User: The target is a BCAM0308 family protein from Stutzerimonas kunmingensis.

Target sequence: MIDASNAEEAICPACQRIAEDVSAGTIRLRGAFVKAHADELSGLIRNTEEKEKAEHPLERLMAISDEPDGLRVTTTGLHLARRIGHALEAAYDGDLKIHYDGEEYYVDVLWQRD

Starting nanobody, numbered sequentially: DVQLQESGGGSVQAGGSLTLSCTASGLTSNNYLTGWYRQAPGKERELIATILTDDYTSYKDSVQGRFIITRDNTGDNTKSTVTLQMNRLKPEDTAVYYCNTKELGRPGGTWGQGTRVTVSS

Advisor: All structures and changes in binding described here are predictions, not measurements.

User: What happens with Ser58Thr, Leu104Phe and Arg106Pro in the nanobody?

Advisor: Ser58, in CDR2, rests against target Ile11 and Cys12 and hydrogen-bonds to the Cys12 backbone. In CDR3, Leu104 touches target Ile18, while Arg106 has no lasting partner. The variant is expected to be a much weaker binder, so the starting sequence remains the working design. No reliable binding arrangement emerges, and the three swaps cannot be judged separately.

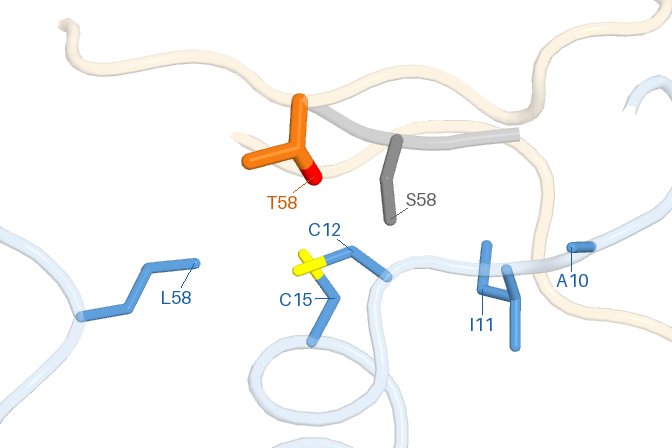
Ser58Thr near target Ile11 and Cys12, with the old side chain gray, the new one orange and target residues blue. Here and below, any dashes link polar atoms that lie close in one sampled model; some don't hold up in repeat predictions, and the text doesn't count them.

User: How about Leu33Phe with Pro107Ala?

Advisor: Leu33, in CDR1, lies against Cys15 and Ile18 on a target helix; Pro107, in CDR3, makes no steady contact. The pair is predicted to stabilize the complex and enters the working design. Phe33 also reaches target Ala19, and the nanobody's Lys102 gains hydrogen bonds to the backbone of target Ile18 and Ala19. The ring probably covers this nonpolar patch better, though Ala107 could contribute without touching the target.

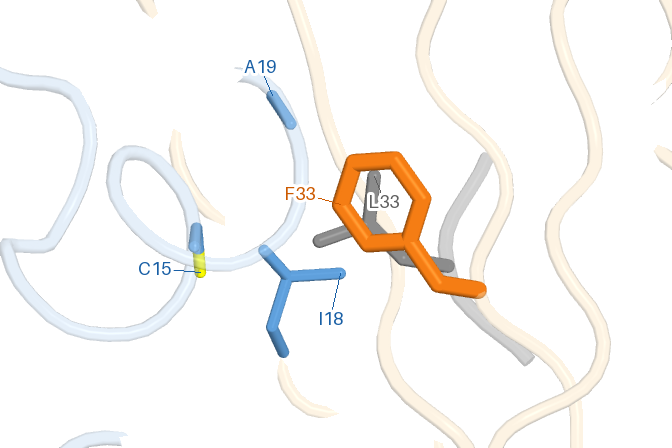
Leu33Phe beside target Cys15, Ile18 and Ala19.

User: What does Gly105Leu do?

Advisor: Gly105, in CDR3, forms a backbone-to-backbone hydrogen bond with Met62 on a target strand. Predicted binding is essentially unchanged, and the working design keeps glycine. Leu105 preserves that bond and adds contacts with target Arg46, Leu61 and Ile64, while Tyr56 picks up target Cys15. However, Phe33 loses Cys15 and Lys102 loses its hydrogen bonds, so gains and losses may cancel.

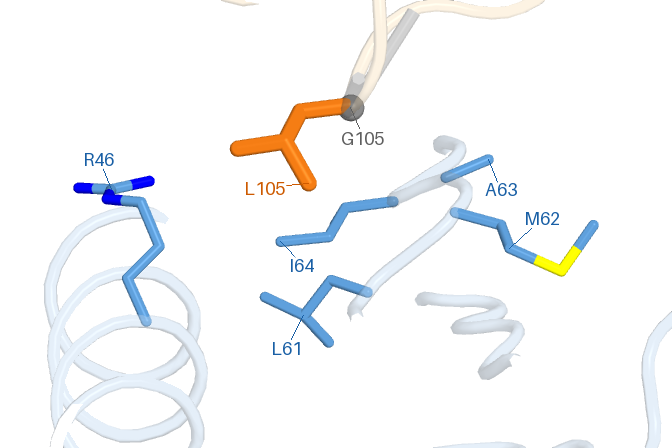
Gly105Leu among target Arg46, Leu61, Met62 and Ile64.

User: And Phe33Gly, Tyr56Phe and Ala107Pro together?

Advisor: Phe33 covers target Cys15, Ile18 and Ala19; Tyr56, in CDR2, leans on target Cys12 and Leu58; Ala107 has no regular partner. These swaps are predicted to destabilize the complex severely and are dropped. The variant has no dependable placement on the target. Stripping the side chain from position 33 is a plausible cause, but it is not isolated.

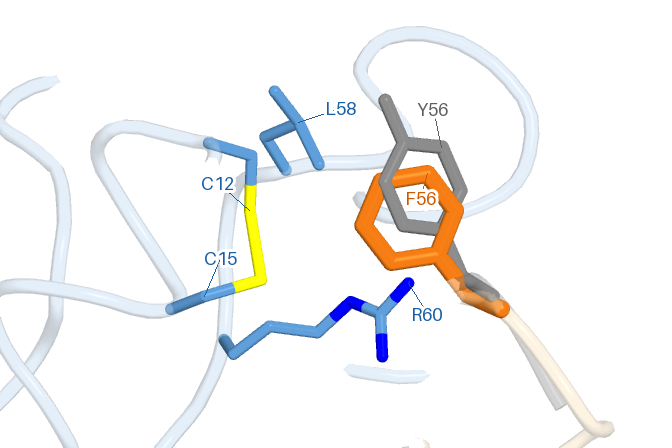
Tyr56Phe overlaid on the earlier design's pose, near target Cys12 and Leu58.

User: What about Phe33Met, Leu52Val and Ser58Tyr?

Advisor: Phe33 and CDR2's Leu52 both touch target Cys15, and Ser58 bonds to the target's Cys12 backbone. A far weaker binder is expected, so the working design stands. The new contacts are too uncertain to describe. Tyrosine may be too bulky to replace serine, though the other swaps could also disturb the packing around Cys15.

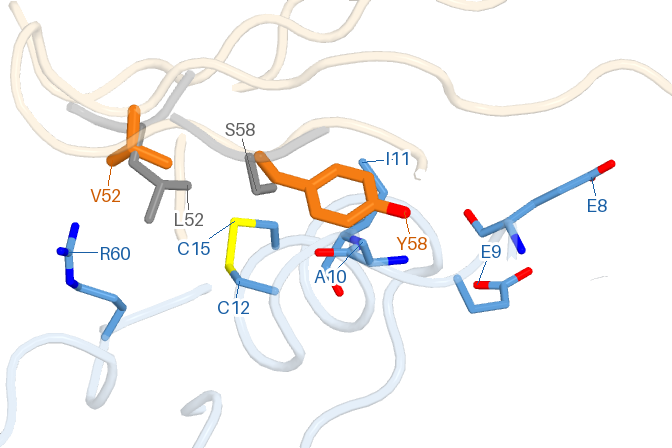
Ser58Tyr and Leu52Val overlaid on the earlier pose, near target Ile11, Cys12 and Cys15.

User: How do Ser58Ile and Tyr59Trp fare?

Advisor: Ser58 sits against the target loop carrying Ile11 and Cys12, while its neighbor Tyr59 only grazes target Ala10 and Ile11. The prediction is a greatly destabilized complex, and neither swap is kept. No convincing bound structure results. Isoleucine lacks serine's hydrogen-bonding hydroxyl, which may matter, but tryptophan's bulk could share the blame.

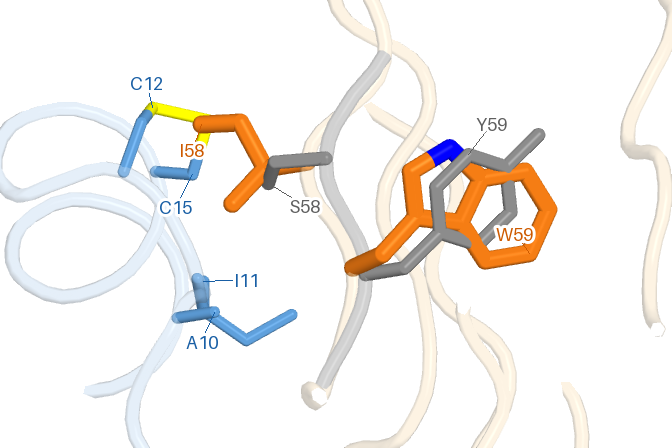
Ser58Ile and Tyr59Trp overlaid on the earlier pose, near target Ala10, Ile11 and Cys12.

User: What about Ser58Val alone?

Advisor: Serine here touches target Ile11 and Cys12 and bonds to the latter's backbone. The variant is expected to be a weaker binder, so serine stays. Val58 touches target Cys12 and Cys15 without the hydrogen bond, and the interface shifts. Phe33 loses target Cys15 and Ala19 and Thr50 loses target Ile11, while Leu47, Tyr56 and Leu104 find additional partners. This suggests that serine's hydroxyl helps position the nanobody.

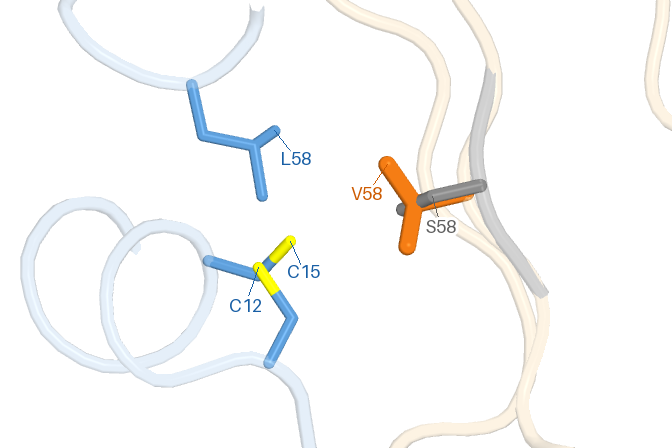
Ser58Val near target Cys12, Cys15 and Leu58, with the old binder overlaid on the new pose.

User: Suppose Phe33Val, Ser58Leu and Gly105His are combined.

Advisor: Phe33 lies on the target helix around Ile18, Ser58 bonds to target Cys12, and Gly105 pairs with the backbone of target Met62. The combination is predicted to destabilize the complex sharply and is set aside. It yields no trustworthy structure. With three contact points altered at once, the responsible swap is unclear.

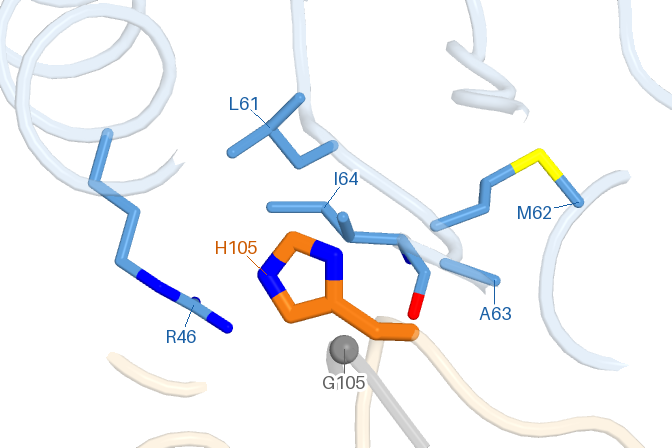
Gly105His overlaid on the earlier pose, near target Arg46, Met62 and Ile64.

User: What comes of Phe33Leu with Tyr56Asn?

Advisor: Phe33 spans target Cys15, Ile18 and Ala19, and Tyr56 contacts target Cys12 and Leu58. This variant is expected to be a much weaker binder, leaving the working design as it is. Leu33 no longer reaches Ala19, and Asn56 merely brushes tyrosine's former partners. Target Arg60 gains a hydrogen bond from the nanobody's Asn31 and a contact with Leu104. Reduced packing at either swapped position could explain the result.

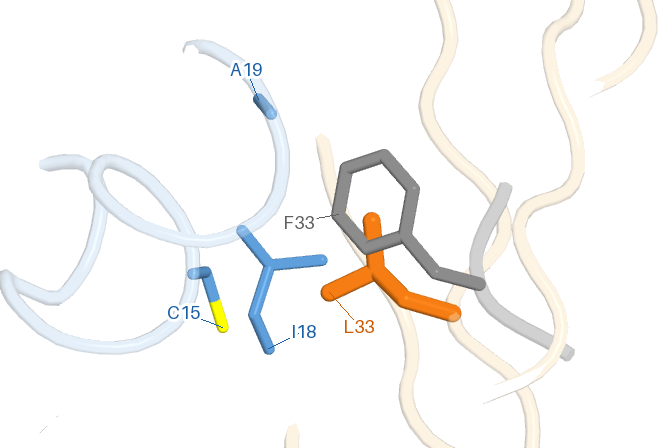
Phe33Leu beside target Cys15, Ile18 and Ala19.

User: And Leu52Tyr with Tyr56Ser?

Advisor: Leu52 rests on target Cys15, and Tyr56 on target Cys12 and Leu58. Strong destabilization of the complex is predicted, so both swaps are discarded. The nanobody's position is unresolved. A ring at 52 might crowd the target helix, but its effect cannot be separated from that of Ser56.

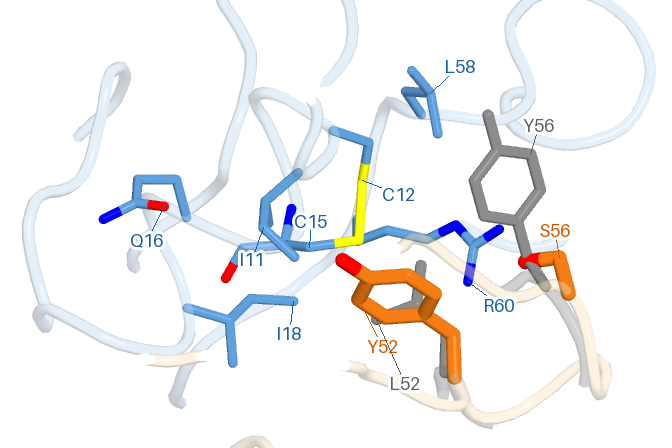
Leu52Tyr and Tyr56Ser overlaid on the earlier pose, near target Cys12, Cys15 and Leu58.

User: What does Ser58Leu do by itself?

Advisor: It replaces the small polar residue that touches target Ile11 and bonds to the Cys12 backbone. The variant is expected to be a far weaker binder and is not adopted. No credible binding arrangement remains. Like valine, leucine cannot make the side-chain hydrogen bond, and its greater size probably adds crowding. This swap could by itself account for the earlier triple containing it.

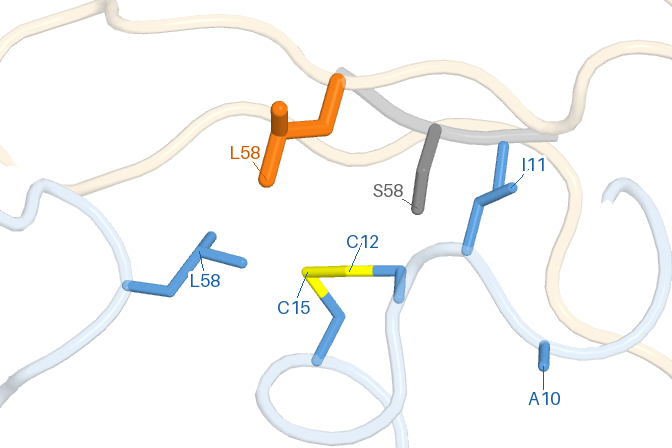
Ser58Leu near target Ile11, Cys12 and Cys15.

User: What does Tyr56Asn do by itself?

Advisor: It removes the ring lying against target Cys12 and Leu58. The swap is predicted to stabilize the complex greatly and joins the working design. Asn56 only skims target Cys12, Cys15 and Leu58, and the nanobody's Asp54 loses its salt bridge to target Arg60. Meanwhile Asn31, in CDR1, gains hydrogen bonds to target Glu49, Lys53 and Arg60. The smaller residue may let the nanobody settle where Asn31 reaches this charged cluster. The earlier variant with Asn56 differs only in having Leu33, so the benefit appears to depend on position 33.

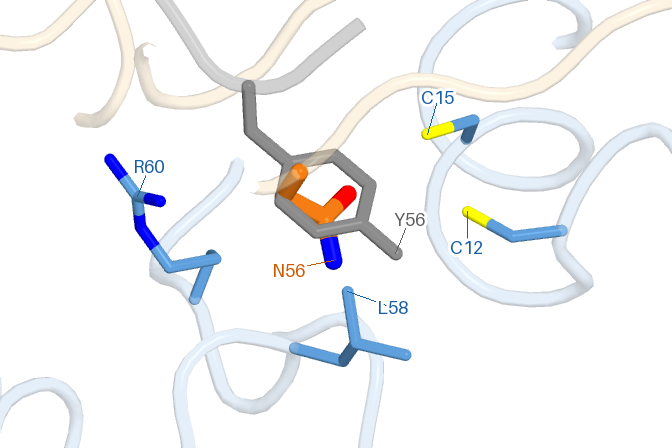
Tyr56Asn near target Cys12, Leu58 and Arg60.

User: How about Phe33Tyr, Tyr59Phe and Arg106Phe?

Advisor: Phe33 now touches just Cys15 and Ile18 on the target, Tyr59 grazes target residues 9 to 11, and Arg106 sits near the like-charged target Arg46. A stronger binder is expected, and all three swaps pass into the working design. Tyr33 reaches target Ala19, Phe59 remains peripheral, and Phe106 lies against Arg46. Gly105 adds a backbone hydrogen bond with target Ile64. Trading charge repulsion for an aromatic ring against arginine plausibly helps, though no single swap can be credited.

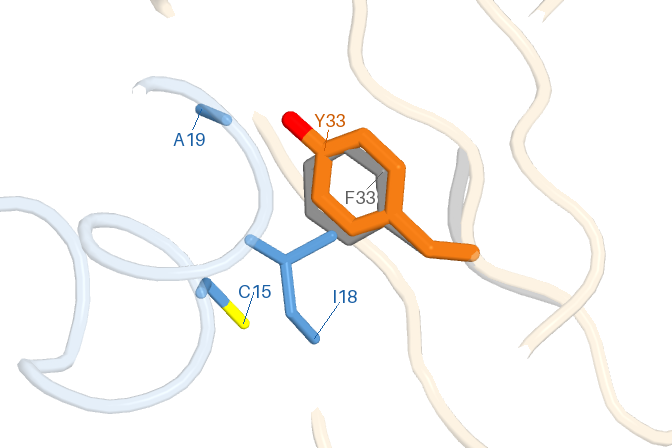
Phe33Tyr beside target Cys15, Ile18 and Ala19.

User: What is the effect of Lys102Tyr?

Advisor: Lys102, in CDR3, hydrogen-bonds to the backbone of target Ile18 and Ala19. Its replacement is predicted to destabilize the complex heavily, so lysine is retained. The variant cannot be placed with confidence. Lysine's flexible chain and charged tip probably suit these backbone carbonyls in a way a rigid ring cannot.

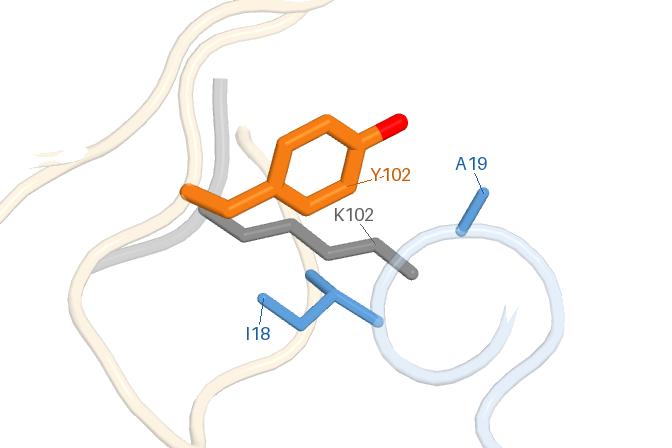
Lys102Tyr overlaid on the earlier pose, near target Ile18 and Ala19.

User: And Tyr33Arg, Ser58Gly and Glu103Asp?

Advisor: Tyr33 covers target Cys15, Ile18 and Ala19; Ser58 touches target Ile11 and bonds to Cys12; Glu103, in CDR3, lightly touches target Met62. The result is expected to be a much weaker binder, and the working design is unchanged. No reliable contacts can be assigned. A charge on the nonpolar patch and the loss of serine's hydroxyl are both reasonable suspects.

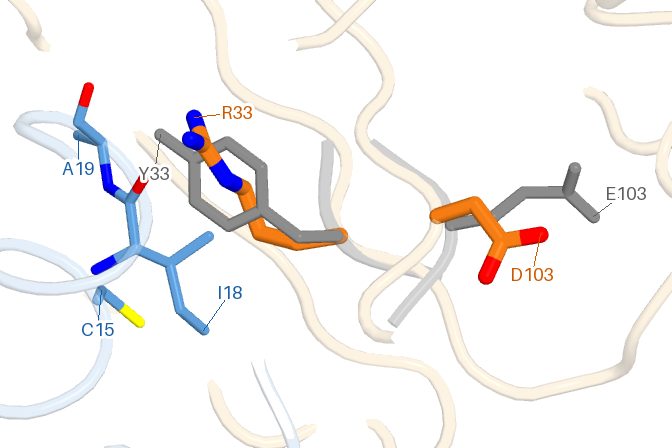
Tyr33Arg and Glu103Asp overlaid on the earlier pose, near target Cys15, Ile18 and Ala19.

User: What happens with Tyr33Leu?

Advisor: Tyr33 extends across target Cys15, Ile18 and Ala19. Leucine is predicted to destabilize the complex, so tyrosine stays. Leu33 holds the first two contacts but misses Ala19, although Lys102 gains a contact with Ile18. As in the earlier comparison with phenylalanine, a ring seems to cover this helix better.

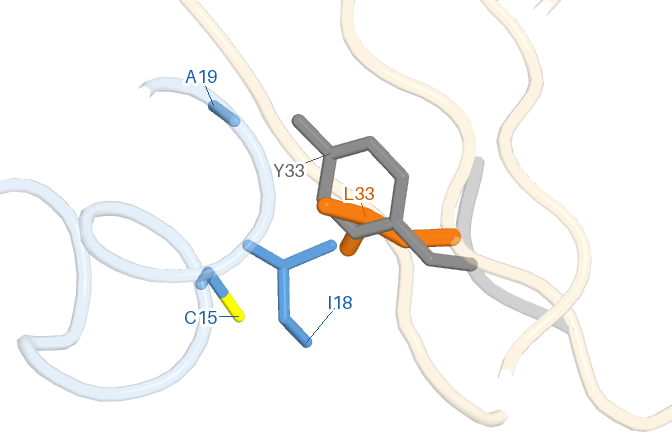
Tyr33Leu beside target Cys15, Ile18 and Ala19.

User: Which design is best overall, and what does this target want?

Advisor: The best carries Leu33Tyr, Tyr56Asn, Tyr59Phe, Arg106Phe and Pro107Ala. It is expected to be a much stronger binder than the start, and its interface is predicted with confidence.

Final sequence: DVQLQESGGGSVQAGGSLTLSCTASGLTSNNYYTGWYRQAPGKERELIATILTDDNTSFKDSVQGRFIITRDNTGDNTKSTVTLQMNRLKPEDTAVYYCNTKELGFAGGTWGQGTRVTVSS

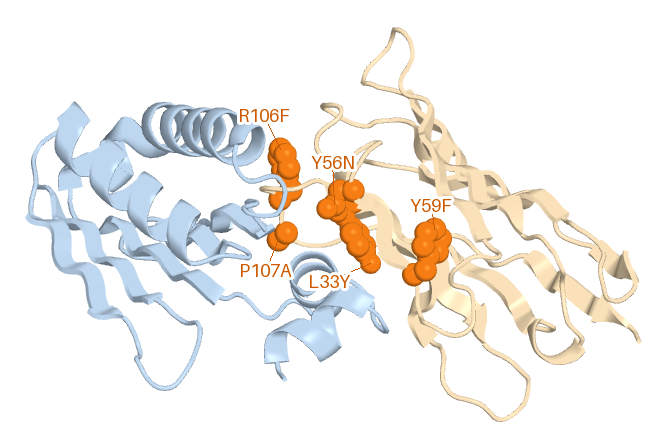
The whole final complex, with the target pale blue, the binder pale orange and side chains that differ from the start as orange spheres.

The predictions favor an aromatic residue at nanobody position 33, over target Cys15, Ile18 and Ala19. Leu47, Thr50, Leu52 and Leu104 supply the surrounding packing on target Ile11, Cys15 and Ile18. They also favor two polar anchors to the target's backbone: Ser58 at Cys12, and Lys102 at Ile18 and Ala19.

Asparagine is preferred to tyrosine at 56 when position 33 is aromatic, with Asn31 bonding to target Glu49, Lys53 and Arg60. Position 105 pairs with the target strand at Met62 and Ile64 through its backbone, and leucine there offers no predicted gain over glycine. Phenylalanine at 106 appears to suit target Arg46, though the evidence comes only from a combined variant.

The predictions argue against larger nonpolar residues at 58, tyrosine at 102, leucine at 33 and, more tentatively, a positive charge facing target Arg46.